Engineer: A proline on one of the target's loops has several nanobody side chains gathered around it. The target is a TerB family tellurite resistance protein from Micromonosporaceae.

Target: MIAYIRTMVKGEHAENDRIEARLDDQGWEGFGTLLGAVFYFAVNRRFPDGASPDEVIRFVSEMRRMTTGGPETDATSAEKLIMAALDPSIDTDIDPHVAGRVQGLTILHTLGADTVSDEELDALLTEAAALASRI

Starting nanobody: QVQLVESGGGSVQAGGSLRLSCAASGYTDSILAMAWFRQAPGKGDERVAVINIYNGRTNYADSVKGRFTISQDNAKNTVYLQMNSLKPEDTALYYCASYRLSEDGFNETNWGQGTQVTVSS

Here is the predicted structure of the unmutated complex.
């Protein structure tokens, strides 16, 4: 499952498609937890000192404009999820399918297109996998 | 399945200090943040302070800024609330919350039972 996110972020579409087919066959159990963990660390890396509501609104607007699938993603849901990643005490009541699309878009926007080094990406994915496993 | 146990409540005179502790046990490695809330008689719940476990970032209610400090231990299983310059208006049940990552990627809240703080004039 980590390899699926990594290949998505790196734009390795042929390998990403092969991993997706394997997950379709084996099952996607635990993927939502891993996706949420990667999202949490990606958002907190982008905003290490937090963000105002206005900063989050501008970020979501840019993300939706610049990232594949962005215009189809609900802006209000994205703003809420990003704010809850920055302040986990914020309660969100968002449909899991919508949340997954927001999380995937945000991961692609913040970590994709060589915006981070391979070393930074692998460290983030390692930390996210540890969180998701509930060591 | 995080269990939260508060301690350190009691009675003090106005101007005094107290230090509250909230110890977490169970699935603590998935905790993203911990917070202190209070409920005064006849009022709703107020979030007093929050700390993000992974980066240490804190936020405070305006009513306590400069007087209260939230902190965590090195193991990140315990958070503290140092309460200085206490006022009668700080009289409340103080309880902690933990926010952990759920299997759906949302935040799951766990609540403590609380510890009473009473500030007399």
């Amino acid at each position: 499952m980590i390899a699926y996110i990594r290949t998505m972020v790196k734009g390795e579409h042929a390998e990403n498609d092969r991993i997706e087919a394997r997950l379709d066959d084996q099952g996607w159990e635990g993927f939502g937890t891993l996706l949420g963990a990667v999202f949490y660390f990606a958002v907190n890396r982008r905003f290490p000192d937090g963000a105002s509501p206005d900063e989050v609104i501008r970020f979501v607007s840019e993300m939706r404009r610049m990232t594949t699938g962005g215009p189809e993603t609900d802006a209000t849901s994205a703003e809420k999820l990003i704010m809850a990643a920055l302040d986990p005490s914020i309660d969100t009541d968002i449909d899991p399918h919508v949340a997954g699309r927001v999380q995937g878009l945000t991961i692609l926007h913040t970590l994709g297109a060589d915006t981070v080094s391979d070393e930074e990406l692998d460290a983030l994915l390692t930390e996210a996998a540890a969180l998701a496993s509930r060591i | 399945q995080v269990q939260l146990v508060e301690s350190g409540g009691g009675s003090v005179q106005a101007g005094g200090s107290l230090r509250l502790s909230c110890a977490a046990s169970g699935y603590t490695d998935s905790i993203l943040a911990m917070a202190w809330f209070r409920q005064a008689p006849g009022k709703g719940d107020e979030r007093v302070a929050v700390i993000n476990i992974y980066n240490g970032r804190t936020n405070y209610a305006d009513s306590v800024k400069g007087r209260f400090t939230i902190s965590q231990d090195n193991a990140k299983n315990t958070v503290y609330l140092q309460m200085n310059s206490l006022k009668p208006e700080d009289t409340a049940l103080y309880y902690c919350a933990s926010y952990r990552l759920s299997e759906d990627g949302f935040n799951e809240t766990n609540w403590g039972q609380g510890t009473q703080v009473t500030v007399s004039s």

Analyst: That is target Pro88, numbering each chain sequentially rather than by an antibody scheme. Binder Leu32, Ala33, Tyr99 and Asn107 surround it, and framework Arg47 forms a salt bridge with neighboring target Asp87. The structures are models, so every binding effect is a prediction too.

Engineer: Good or bad for binding: Asn52Val, Arg57Ala and Gly105Ser in the binder?

Analyst: Bad, by prediction. In CDR2, Arg57 hydrogen-bonds to target Asn44 and the backbone of Pro48 and Leu86, which alanine's methyl cannot do. The other two positions only graze the target. Losing arginine is the likely cause, but the variant has no reliable pose to inspect.

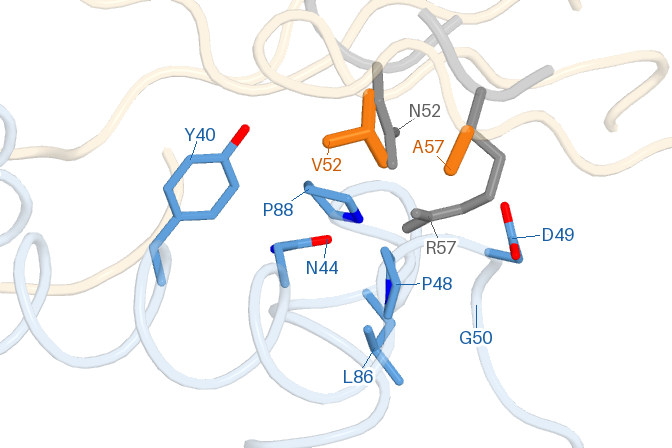
Arg57Ala and Asn52Val near target Asn44, Pro48 and Leu86, with old side chains gray, new ones orange and target residues blue. These views use one predicted model apiece and draw its polar contacts as dashes; some don't hold up in repeat predictions, and the text doesn't count them.

Engineer: Is it correct that Tyr54Phe with Ser102Thr outperforms the current lead, still the starting design?

Analyst: Incorrect; predicted performance is on par. Phe54 keeps tyrosine's packing against target Phe41 and Leu131 and adds Tyr40, suggesting the hydroxyl is dispensable. Position 102 stays peripheral. Neither mutation is kept.

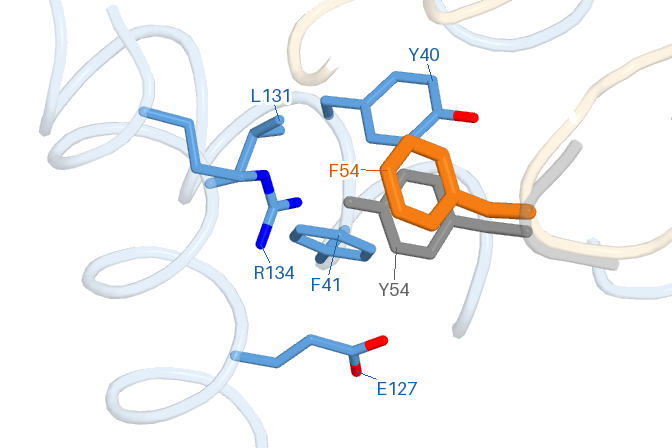
Tyr54Phe beside target Tyr40, Phe41 and Leu131.

Engineer: Claim: Arg57Lys with Tyr99Asp makes a better binder. Agree or disagree?

Analyst: Disagree; it is predicted to bind worse, with no dependable pose. Lysine keeps the charge but lacks arginine's broad fan of hydrogen-bond donors. Aspartate replaces a CDR3 ring lying against target Pro88 and Ser89 with a charge. Either could hurt.

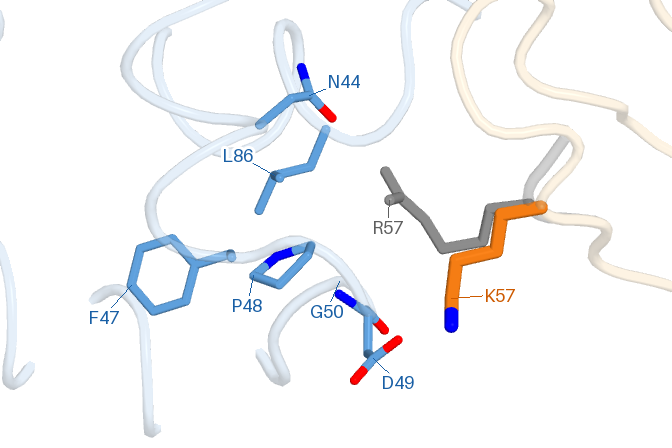
Arg57Lys, laid onto the earlier design's pose, near target Asn44, Pro48 and Leu86.

Engineer: Evaluate the effect of Leu32Thr with Arg57Val on affinity.

Analyst: Predicted affinity decreases, and the placement becomes uncertain. CDR1's Leu32 nestles among target Tyr40, Pro88 and Leu131, a greasy spot that shorter, polar threonine probably fills poorly. Valine offers none of Arg57's side-chain hydrogen bonds.

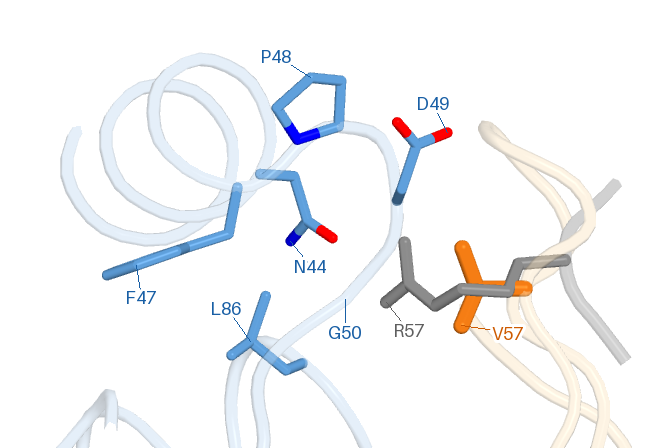
Arg57Val near target Asn44, Pro48 and Leu86.

Engineer: Report the expected outcome of Tyr99Phe with Gly105Asp.

Analyst: Likely improved, and this becomes the current lead. Phe99 retains the contact with target Pro88 and Ser89, while Asp105 makes no lasting contact where glycine made faint ones. Binder Phe106 gains target Phe39, Ala84 and Ala85 and leaves Ala99, though binder Glu103 and Asn107 each lose a hydrogen bond. CDR3 may be settling more snugly, through either mutation.

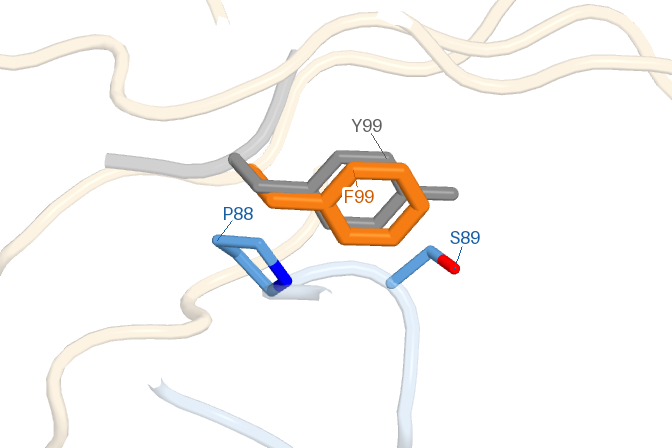
Tyr99Phe beside target Pro88 and Ser89.

Engineer: Good or bad for binding: Val50Tyr with Tyr54Trp?

Analyst: Very bad, the prediction says, and no trustworthy pose emerges. Val50 rests against target Ser89. Tyr54 lies against target Tyr40, Phe41 and Leu131 and, in this lead, hydrogen-bonds to Arg134. Both replacements are bulkier, so crowding is plausible.

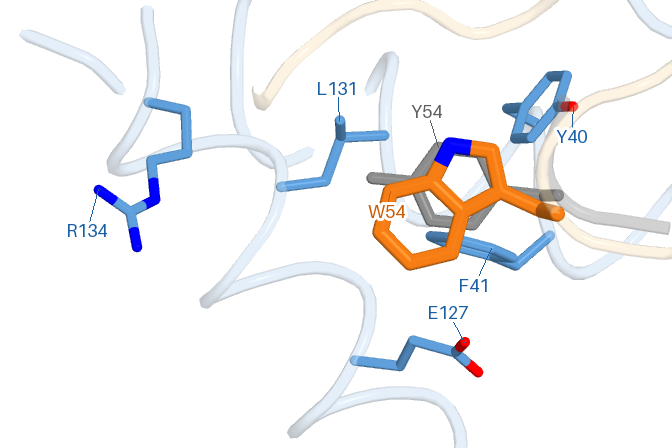
Tyr54Trp among target Tyr40, Phe41, Leu131 and Arg134.

Engineer: Is it correct that Val50Ile, Arg57Ile and Phe99Ser together outperform the current lead?

Analyst: Incorrect; the variant is predicted to underperform badly and has no settled pose. Ile57 cannot replace arginine's hydrogen bonds, and Ser99 removes the ring from target Pro88. Those losses obscure the effect of one extra carbon at position 50.

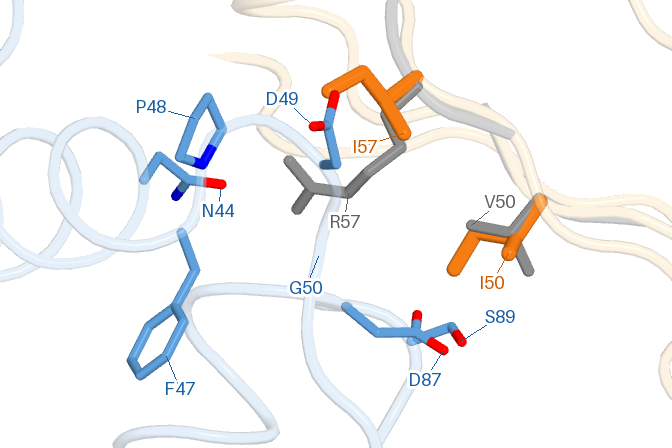
Arg57Ile and Val50Ile, laid onto the earlier design's pose, near target Asn44, Pro48 and Ser89.

Engineer: Claim: Arg57Tyr with Leu101Gln makes a better binder. Agree or disagree?

Analyst: Disagree; modeled binding is far worse, without a credible pose. One tyrosine hydroxyl is unlikely to replace arginine's several donors. Glutamine puts a polar amide where CDR3's Leu101 meets nonpolar target Ala37, Leu131 and Ile135.

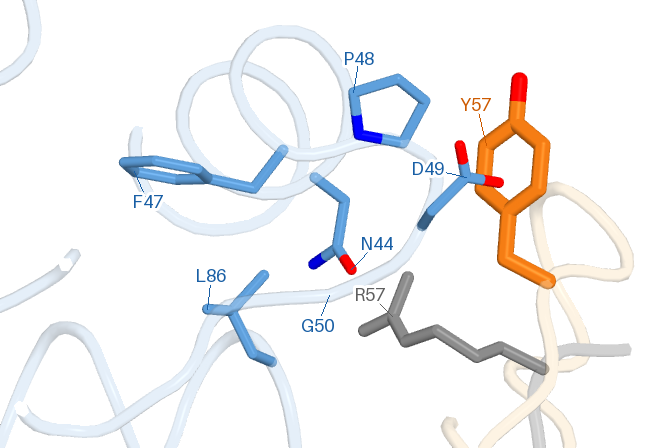
Arg57Tyr near target Asn44, Pro48 and Leu86.

Engineer: Evaluate the effect of Ser30Lys with Phe99Leu.

Analyst: Predicted affinity falls sharply, and the pose is unresolved. Ser30 in CDR1 touches target Ile135, so lysine could bring positive charge near target Arg134. Leu99 stays hydrophobic but lacks the flat aromatic face that suits a proline. Their effects cannot be separated.

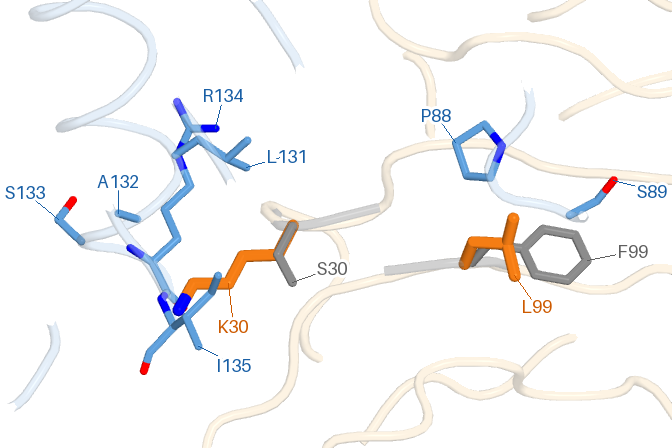
Phe99Leu and Ser30Lys, laid onto the earlier design's pose, near target Pro88, Arg134 and Ile135.

Engineer: Report the expected outcome of Ser30Trp with Leu101Trp.

Analyst: Likely much impaired, with no convincing placement. Both original side chains touch target Ile135, and two large indoles probably overfill that corner.

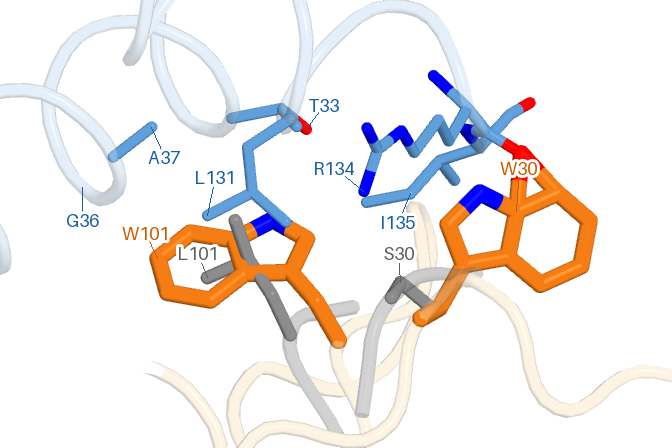
Leu101Trp and Ser30Trp near target Ala37, Leu131 and Ile135.

Engineer: Good or bad for binding: Asp29Gly with Asn52Asp?

Analyst: Good, by prediction, and both carry forward into the current lead. Gly29 gives up packing against target Arg134 but keeps its backbone hydrogen bond there. Asp52 preserves asparagine's hydrogen bond to target Tyr40, and binder Arg57 adds one to the backbone of target Phe47. The carboxylate might help position that arginine, though neither mutation is tested alone.

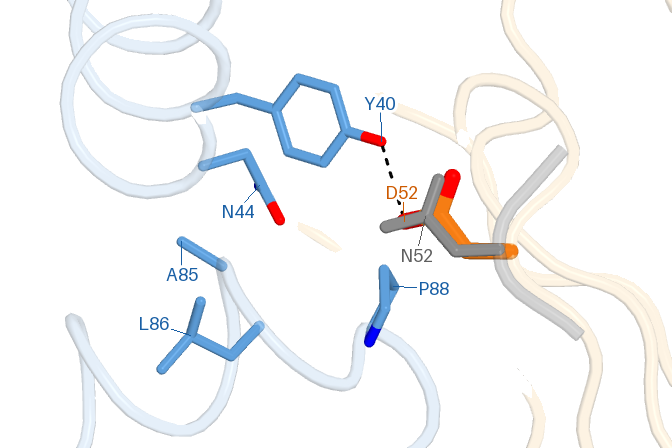
Asn52Asp near target Tyr40, Asn44 and Leu86.

Engineer: Is it correct that Ser30Thr, Asp104Glu and Asn107Thr together outperform the current lead?

Analyst: Correct, as modeled, so this variant takes over. Longer Glu104 reaches target Pro96, where aspartate had no steady partner. Thr30 loses serine's contact with target Ile135, and Thr107 loses a hydrogen bond to the backbone of target Ile90. Elsewhere, binder Glu103 gains a bond to the backbone of target Gly32 and binder Asp52 leans on target Tyr40, while binder Arg57 and Leu101 shed some packing. The gains apparently outweigh the losses, but no single mutation earns the credit.

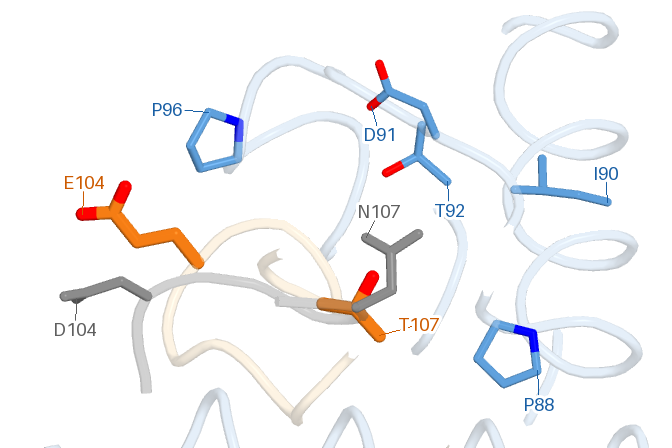
Asn107Thr and Asp104Glu near target Pro88, Ile90 and Pro96.

Engineer: Claim: Tyr54Arg with Glu108Asp makes a better binder. Agree or disagree?

Analyst: Disagree; it is expected to bind worse. Arg54 keeps target Tyr40 but loses Phe41 and Leu131, and sets a positive charge beside target Arg134. Lost packing and repulsion are the likely causes, since neither acid at position 108 holds a target contact.

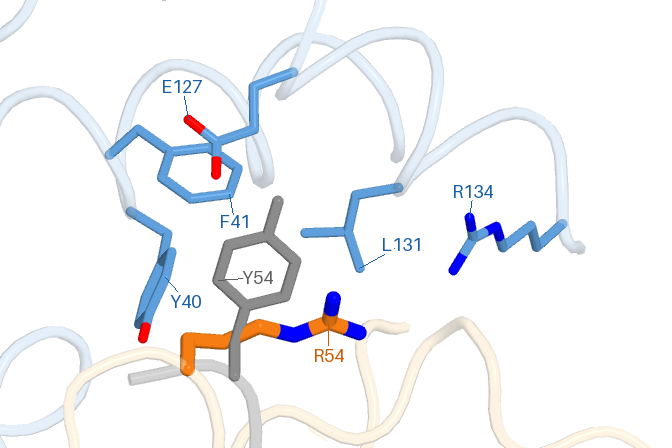
Tyr54Arg near target Tyr40, Phe41, Leu131 and Arg134.

Engineer: Evaluate the effect of Arg100Asn with Ser102Gly.

Analyst: No discernible effect on predicted affinity, so the current lead stands. Position 100 has no lasting partner either way. Gly102 makes a backbone hydrogen bond to target Thr33, which serine only brushed, but binder Asp105 loses one to target Thr92. These may roughly cancel.

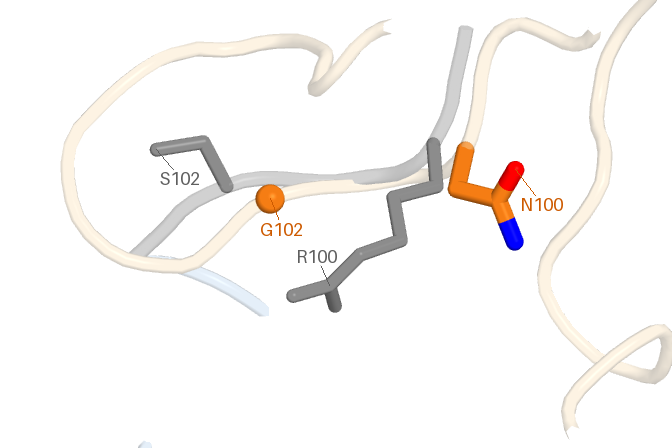
Ser102Gly and Arg100Asn, with no target residue close enough to be drawn.

Engineer: Report the expected outcome of Tyr54Ile, Leu101Asn and Phe106Leu.

Analyst: Likely severely impaired. Ile54 keeps target Tyr40 and Phe41 but loses Leu131 and Arg134. Asn101 trades packing on target Thr33, Gly36, Ala37 and Leu131 for a hydrogen bond to Thr33's backbone. Phe106 sat among target Gly36, Phe39, Tyr40, Leu81, Ala84 and Ala85, whereas leucine merely skims the surface. The combined loss of hydrophobic contact probably explains it.

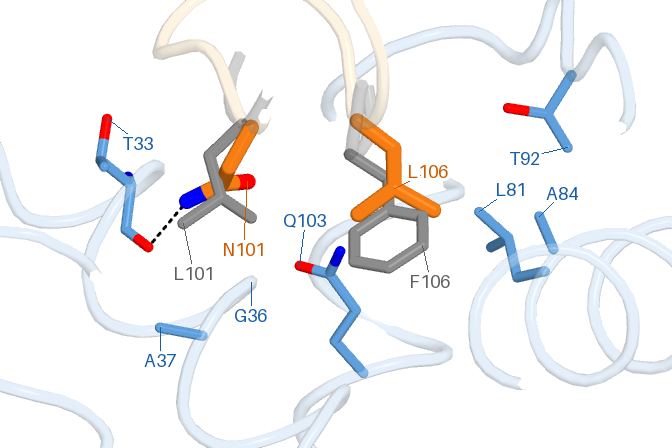
Phe106Leu and Leu101Asn near target Thr33, Gly36, Ala37, Leu81 and Ala84.

Engineer: Which design ranks best overall?

Analyst: The one carrying Asp29Gly, Ser30Thr, Asn52Asp, Tyr99Phe, Asp104Glu, Gly105Asp and Asn107Thr. It is predicted to bind far better than the start, with a confidently modeled interface.

Final nanobody: QVQLVESGGGSVQAGGSLRLSCAASGYTGTILAMAWFRQAPGKGDERVAVIDIYNGRTNYADSVKGRFTISQDNAKNTVYLQMNSLKPEDTALYYCASFRLSEEDFTETNWGQGTQVTVSS

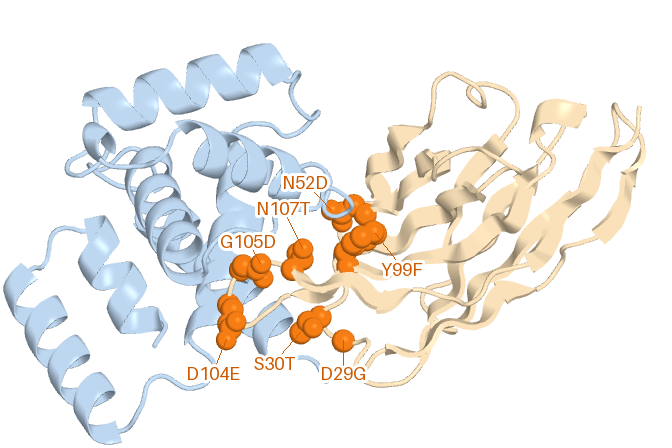
The whole final complex, target pale blue and binder pale orange, with side chains that differ from the start as orange spheres.

Engineer: What does this target want from a binder?

Analyst: The predictions favor a hydrophobic center of well-fitted side chains: Leu32 and aromatic Phe99 against target Pro88, tyrosine or phenylalanine at 54 against target Phe41 and Leu131, Leu101 on target Ala37, and Phe106 by target Phe39 and Leu81.

Around it, they favor polar anchors: Arg57 bonding to target Asn44 and nearby backbone, Asp52 to target Tyr40, Glu103 to the backbone from target Gly30 to Thr33, and the never-varied Arg47 paired with target Asp87.

They disfavor replacing Arg57, even with lysine, losing the rings at 54, 99 or 106, polar residues at 32 or 101, large additions at 30, 50, 54 or 101, and positive charge near target Arg134. Because the mutations come in groups, each preference is an inference.